# Side-chain changes in a minibinder against an Actinomycetes amidohydrolase

A histidine in a loop near the target's N-terminus is the most distinctive residue of this site, with several side chains of the starting binder gathered around it. The target is an amidohydrolase from Actinomycetes, possibly a single domain of it, and the binder is a 64-residue miniprotein. All structures and changes in binding described here were computed, and none was measured in the laboratory.

Target sequence: MRIDIHAHLWSEGYLDLLDSYGRTDTATQRGMGAGETPAELEARFALNDSAGIEHQVLSVTPQSPHFDNPEHAVSAARAANDLYADIVARHPDRFSAFAALPLPHLDAALTEMSRGLDDLGMAGVAVTTDILGRSLADPLFEAALLGR

Starting binder: GYRVIDELALMPSADGVSYILAVARYIYYEDDDGNATLVDFTMTLYLIDPDGEVTEIDDDIFLN

Computed backbone of the complex, before any changes:
Amino acid sequence: MRIDIHAHLWSEGYLDLLDSYGRTDTATQRGMGAGETPAELEARFALNDSAGIEHQVLSVTPQSPHFDNPEHAVSAARAANDLYADIVARHPDRFSAFAALPLPHLDAALTEMSRGLDDLGMAGVAVTTDILGRSLADPLFEAALLGR
Amino acid sequence: GYRVIDELALMPSADGVSYILAVARYIYYEDDDGNATLVDFTMTLYLIDPDGEVTEIDDDIFLN
């Protein structure tokens, strides 16, 4: 079985939510045909079949729900994770998903990580290192995430 | 100037006690007008054992 762990999916609704919270760089993802519509999924499955990829683990990176406003970060992270849980439930043979986290808000991120992993059955977590100008190499962030 | 963005994914290993960390590294060149061009991409997998020791791994996972 060949599994692709570097695979992304962004719905228009998720990207619209990011825009409403001030994200300005979503156009690249909108143009990639990597959404959740039936036509996009059909094209994705055909391409994966031709490449011998049997399963993908999805993540929202690089469009992570990292916002300075904690309510926006939590809302966007929960929206991403709920969408992914729904898509995985509809295509469990083709998809698993990484949880998105509402960084840099560490307590909220641990809460959402627990919800994603324990309640939604997600496969793990995925983040980008550019979190509002902070690096994940920052020892505090690394200790908090790995200490789970 | 050059700009590095890493995407990190962390998941439990099948043995139930280790973790797999996937690092996708993107290196961009950003010109004075703010245009960014991707100049390098790498993907590396690591196993993190329960003691926290990290080793680079090969696997059957297809990497983009």

In the starting model, the binder's first strand paired with a target strand, with backbone hydrogen bonds joining binder D6, L8 and L10 to target T129, V127 and V125, respectively. The histidine, target H6, formed hydrogen bonds with binder E7 and Y26 and lay against binder A24, F41 and M43. Each variant was made from the best design so far, called the incumbent, and compared with it.

## Y19H and V54K

According to the prediction, the Y19H/V54K variant bound the target far better than the starting design, and it became the incumbent. On the binder's second strand, Y19 had only grazed target R148, whereas H19 rested against target L146. Binder L10 also gained contact with target L145. Position 54, on the fourth strand, made no lasting contact before or after. The smaller ring may have let the binder settle against these leucines, although neither change was tested alone.

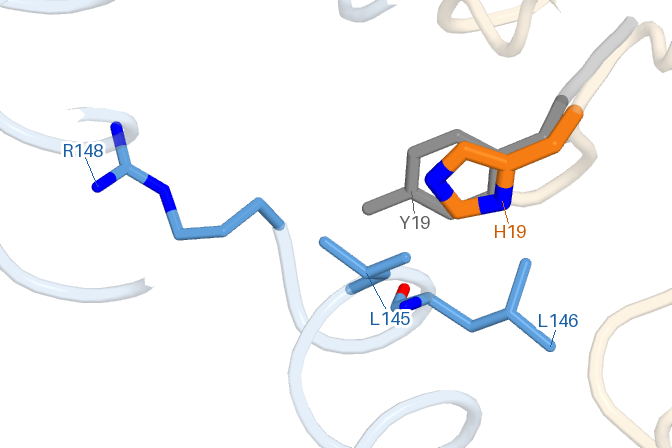
Y19H beside target L145, L146 and R148, with the old side chain in gray, the new one in orange and the target's residues in blue. In every panel, a dashed line is a polar contact in that particular model; the discussion ignores those that don't recur across predictions.

## L8I and L63R

Relative to the incumbent, L8I with L63R was predicted to bind worse. Binder I8 kept the strand pairing and side-chain contact with target V127 but no longer reached T129. In the binder's C-terminal loop, R63 replaced a leucine with no stable contact and brought a positive charge near target R2. The binder shifted, gaining some contacts but losing the salt bridge from its R3 to target D130 and the contact of its A24 with target H6. Poorer packing and charge repulsion could both have contributed.

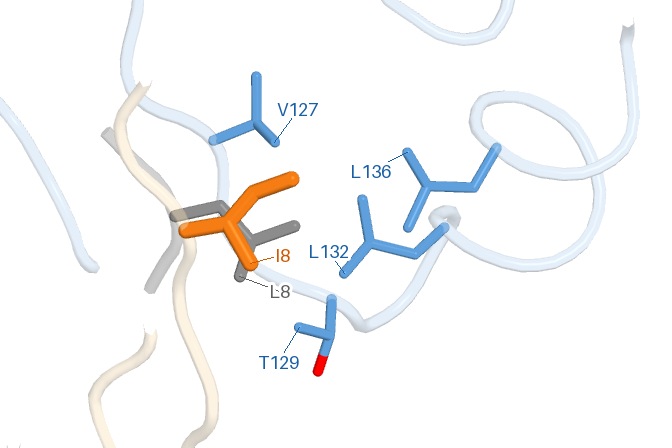
L8I with target V127, T129, L132 and L136.

## E7K and L10G

With E7K and L10G in place, predicted binding was far worse than the incumbent's. Binder E7 had formed hydrogen bonds with target H6 and T61, and binder L10 had lain against target L145 and L146. The variant could not be placed reliably, so its contacts are unknown. Lysine reverses the charge and cannot accept hydrogen bonds, while glycine removes a hydrophobic side chain and favors strands poorly. Either could have undermined the first strand.

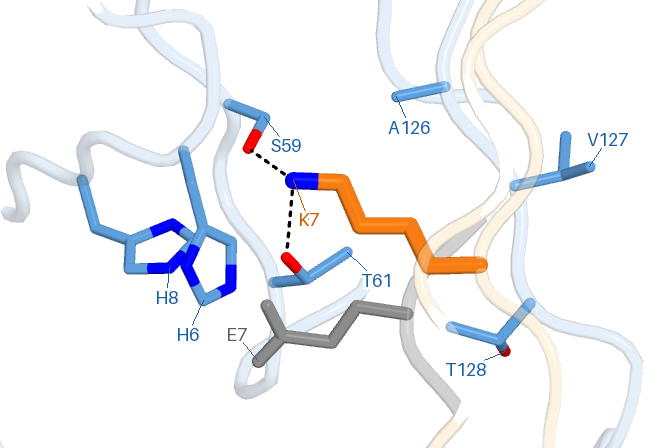
E7K among target H6, H8, T61 and residues A126 to T128.

## H19L and F62D

The H19L/F62D variant was predicted to bind worse than the incumbent. Binder L19 touched target L145 instead of L146, while binder L10 lost its own contact with L145. In the binder's C-terminal loop, F62 had brushed target residues R2 to I5, but D62 made no persistent contact. Aspartate may have been too short and polar to maintain that loose association.

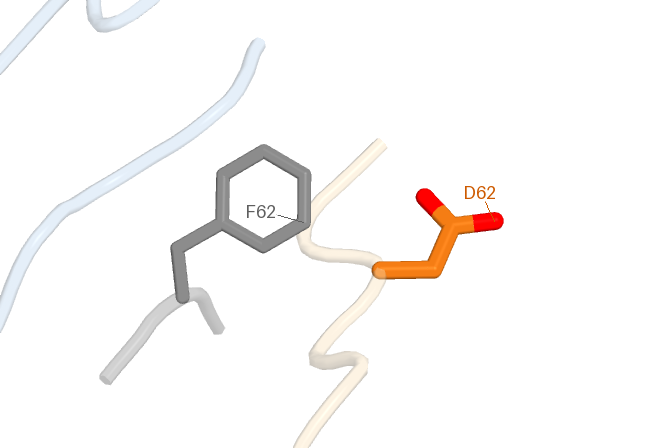
F62D, with the old binder laid onto the new pose and no target residue close enough to be drawn.

## E7H and A22W

Compared with the incumbent, E7H with A22W was expected to bind worse. Binder H7 lay against target T128 and lacked the glutamate's hydrogen bonds to target H6 and T61. On the second strand, W22 reached target I5 and H6, where alanine had scarcely met I5, but binder A24 lost contact with H6. The added aromatic surface apparently did not make up for these losses.

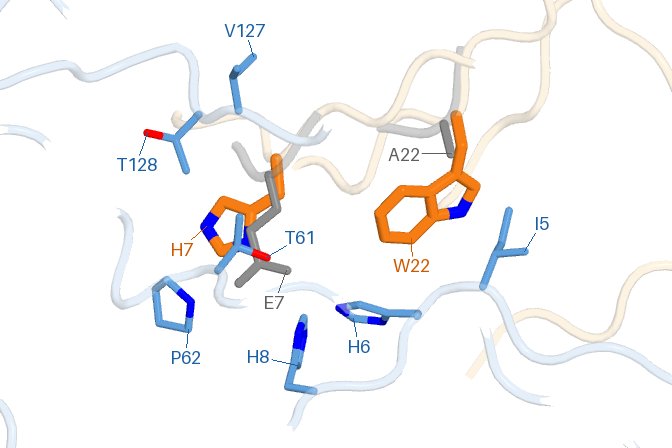
E7H and A22W with target I5, H6, H8, T61 and T128.

## M43F, F62Y and L63H

With M43F, F62Y and L63H in place, the target was engaged better in the prediction, and this variant became the incumbent. On the binder's third strand, M43 had touched target H6, and F43 covered both I5 and H6. Binder Y62 settled against target R2 and I53, firming up a glancing contact, and H63 met target H6 where leucine had found no regular partner. Rings offer broad packing surfaces that may suit this N-terminal segment, but the gain could not be assigned to any one change.

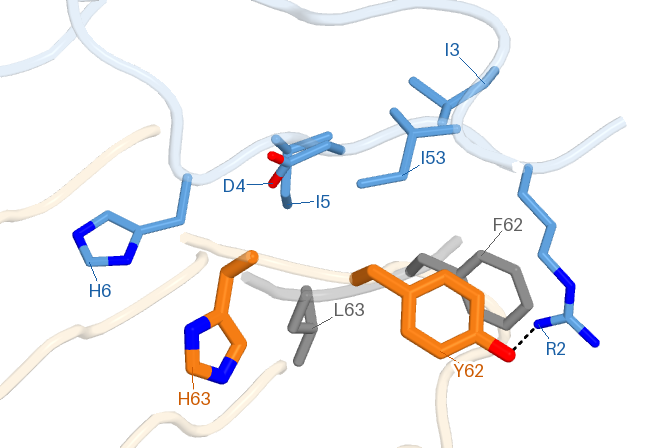
F62Y and L63H beside target residues R2 to H6 and I53.

## E7Q, L10A and F43Y

The E7Q/L10A/F43Y variant was predicted to bind worse than the incumbent. Binder Q7 preserved the hydrogen bonds that glutamate now made to target H6, H8 and T61, and Y43 still covered target I5 and H6. Binder A10 touched target F141 and L145 but not L146, which binder I48 also lost. Reduced packing at L146 was the most visible explanation, though the missing charge at position 7 or the added hydroxyl at 43 may have mattered too.

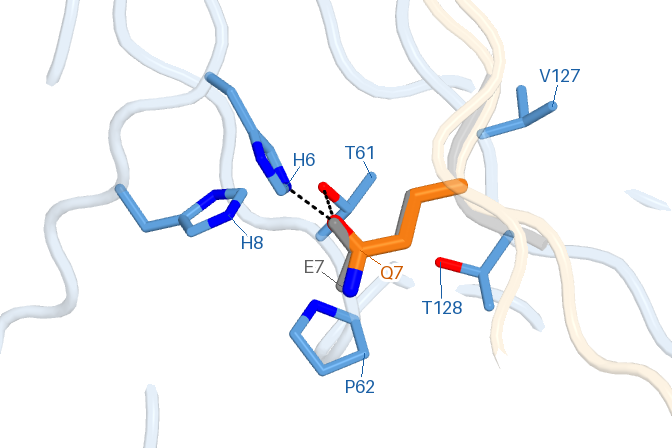
E7Q with target H6, H8, T61 and P62.

## A9S and H19D

Relative to the incumbent, A9S with H19D had weaker computed binding. Binder S9 stayed against target F98, placing a polar hydroxyl by a nonpolar ring. Binder H19 had rested on target L146 and formed a hydrogen bond to its backbone, whereas D19 formed a salt bridge with target R148. Binder L10 and I48 both lost L146, and binder M11 lost target I5. The ion pair seemed a poor exchange for that packing.

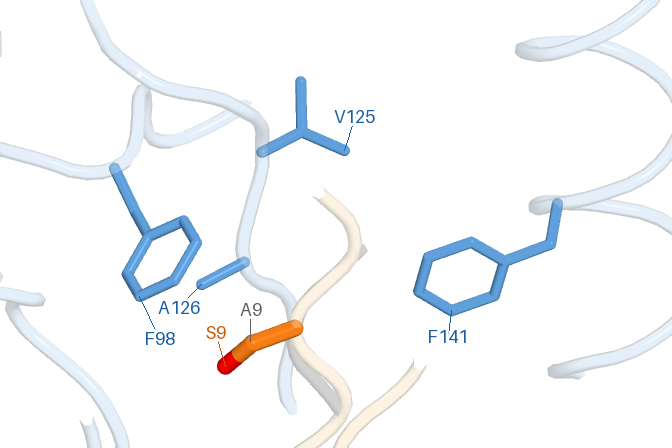
A9S with target F98, V125, A126 and F141.

## I5D and L10A

With I5D and L10A in place, modelled binding was far worse than the incumbent's. Binder I5 had skimmed target T128, T129 and D130, while D5 held no contact. A10 again traded target L146 for F141, and the salt bridge from binder R3 to target D130 disappeared. The drop exceeded that of the earlier L10A variant, suggesting a further cost from aspartate, a poor strand former that target D130 might also repel.

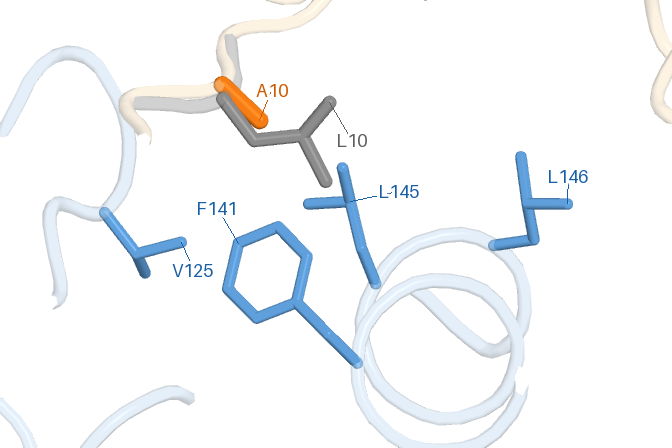
L10A with target V125, F141, L145 and L146.

## H19Q and R25Y

The H19Q/R25Y variant was predicted to bind far worse than the incumbent. Both changes lay on the binder's second strand, where H19 had engaged target L146 and R25 had no consistent target partner. No dependable placement of the binder emerged, so contacts could not explain the size of the drop. Loss of the histidine's hold and an effect on the binder's own fold were both possible.

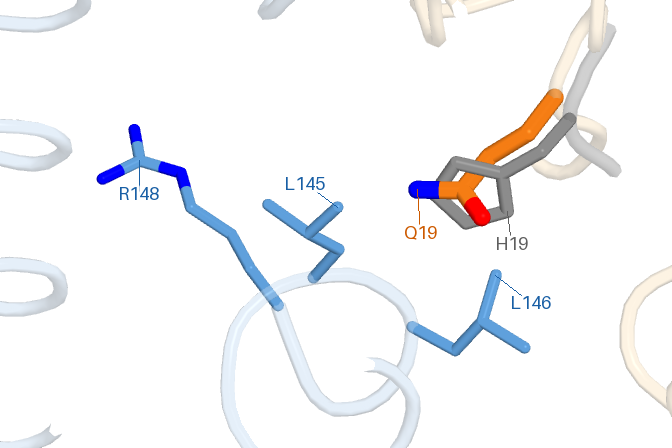
H19Q beside target L145, L146 and R148.

## L10M and H19E

Against the incumbent, L10M with H19E was expected to bind worse. Binder M10 kept the backbone pairing with target V125 and the contact with L145, but lost L146. Binder E19 found no lasting partner, so the histidine's hold on L146 vanished as well. These flexible side chains may have fitted the leucine surface less snugly than those they replaced.

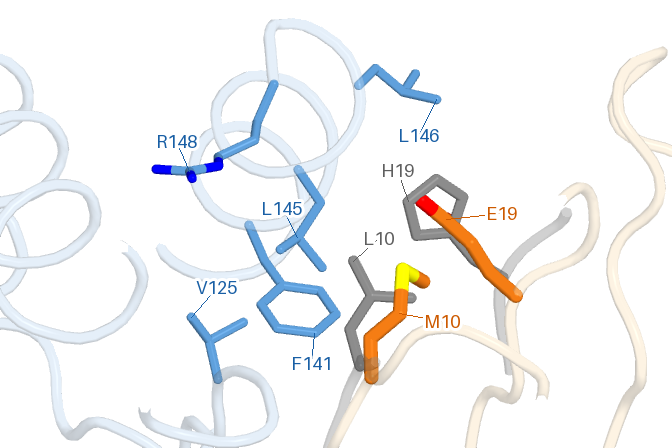
L10M and H19E with target V125, F141, L145, L146 and R148.

## E7F, H19M and N64V

With E7F, H19M and N64V in place, the target was engaged far worse in the model than by the incumbent. Binder F7 lay against target H6, S59, T61 and A126, but its ring could supply none of the glutamate's hydrogen bonds. Binder M19 lost target L146, and V64 gave up the light contacts of the terminal asparagine. Placing a bulky nonpolar group among polar target side chains plausibly accounted for part of the loss.

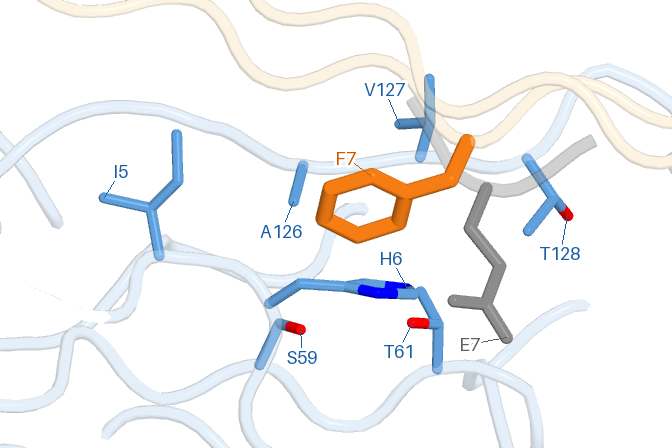
E7F with target H6, S59, T61 and A126.

## L10F and R25K

According to the prediction, the L10F/R25K variant bound the target less well than the incumbent. Binder F10 retained the strand pairing and leaned on target V125 and L145, no longer touching L146. Position 25 remained positive and away from the target. The altered fit at position 10 was therefore the likelier cause, suggesting that shape mattered there as well as hydrophobicity.

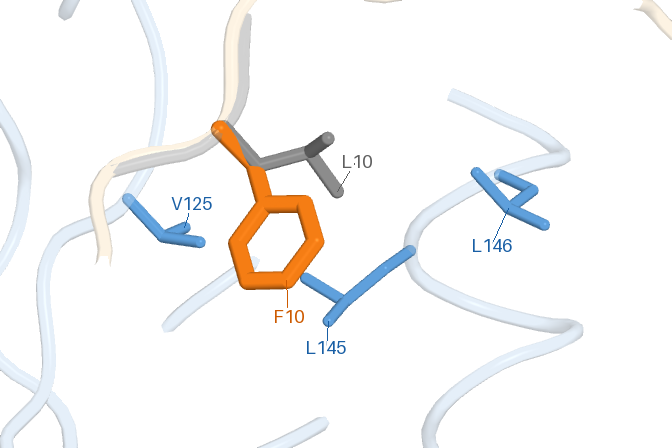
L10F with target V125, L145 and L146.

## E7A and I61L

Relative to the incumbent, E7A with I61L was predicted to bind worse. Binder A7 still touched target T61 but could form no side-chain hydrogen bonds to H6, H8 or T61. In the binder's C-terminal loop, I61 had sat against target I5, whereas L61 only skirted target I3 and I5. Both changes thinned the interface, and their effects could not be separated.

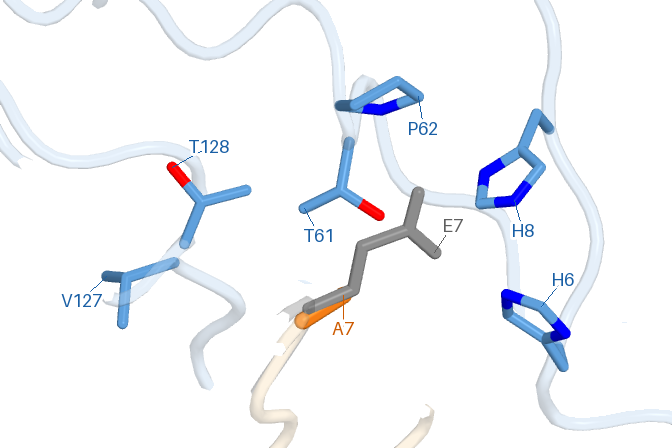
E7A with target H6, H8, T61 and P62.

## V4T and I61K

With V4T and I61K in place, predicted binding was better than the incumbent's, and both changes were carried forward. On the binder's first strand, T4 lost the valine's backbone pairing with target I131 and kept only light contacts. Binder K61 moved from target I5 to I3, lying against it and pairing with its backbone. Binder Y62 also reached target I3, and binder H63 formed backbone hydrogen bonds with target I3 and I5. This strand-like pairing of the tail plausibly outweighed the loss at position 4, with no salt bridge from the lysine involved.

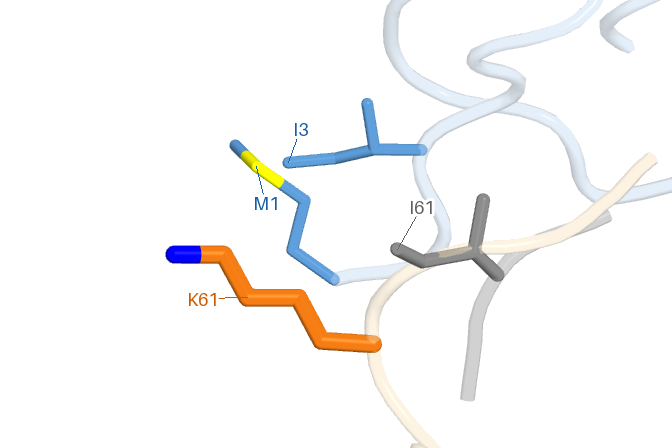
I61K beside target M1 and I3, with the old binder laid onto the new pose.

## Y26N and N64Y

The Y26N/N64Y variant was predicted to bind worse than the incumbent. On the binder's second strand, Y26 had formed a hydrogen bond with target H6, which the shorter N26 did not reach. At the binder's C-terminus, Y64 stayed against H6 but lacked the asparagine's hydrogen bond to it. The histidine thus lost polar partners, a likely reason for the decline.

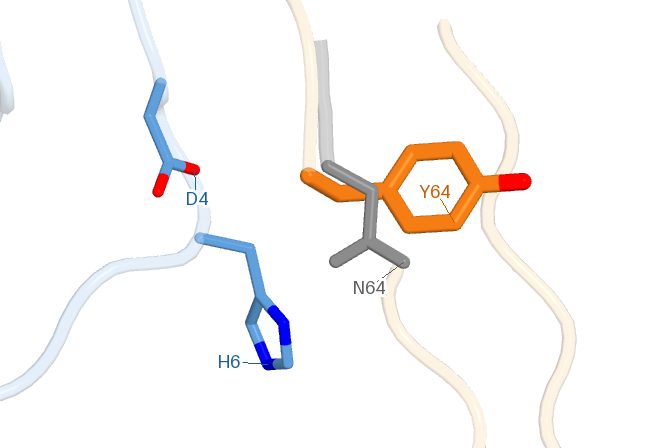
N64Y with target D4 and H6.

## The final design

The best design overall was the V4T/I61K variant, which carried V4T, Y19H, M43F, V54K, I61K, F62Y and L63H. It was predicted to bind far better than the starting design, with a confidently modelled interface.

Final binder: GYRTIDELALMPSADGVSHILAVARYIYYEDDDGNATLVDFTFTLYLIDPDGEKTEIDDDKYHN

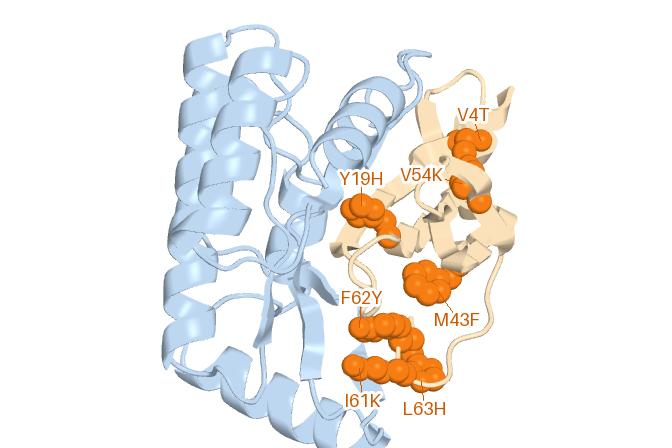
The final complex, with the target in pale blue, the binder in pale orange and side chains that differ from the start as orange spheres.

## What the predictions favor at this site

The predictions favored a binder that pairs backbones in two places: positions 6, 8 and 10 with target T129, V127 and V125, and positions 61 and 63 with target I3 and I5. Around target H6, they favored hydrogen-bonding side chains of suitable reach, namely binder E7, Y26 and N64, together with packing from A24, F41 and F43. The tail did best with K61, Y62 and H63.

Along the first strand, the preferred binder residues were leucine at 8 and 10, both against target F141 in the final model, with A9 and M11 against target F98. Histidine was preferred at 19, beside target L145 and L146. Every variant that replaced binder E7, L10 or H19 was predicted to bind worse, although each carried more than one change, so individual costs remain inferred.

The predictions argued against nonpolar or positive side chains at binder position 7, against smaller, bulkier or more flexible replacements for L10, and against acidic residues at 5, 19 and 62. They also cautioned against placing arginine near target R2, and against giving up hydrogen bonds to target H6 for added bulk.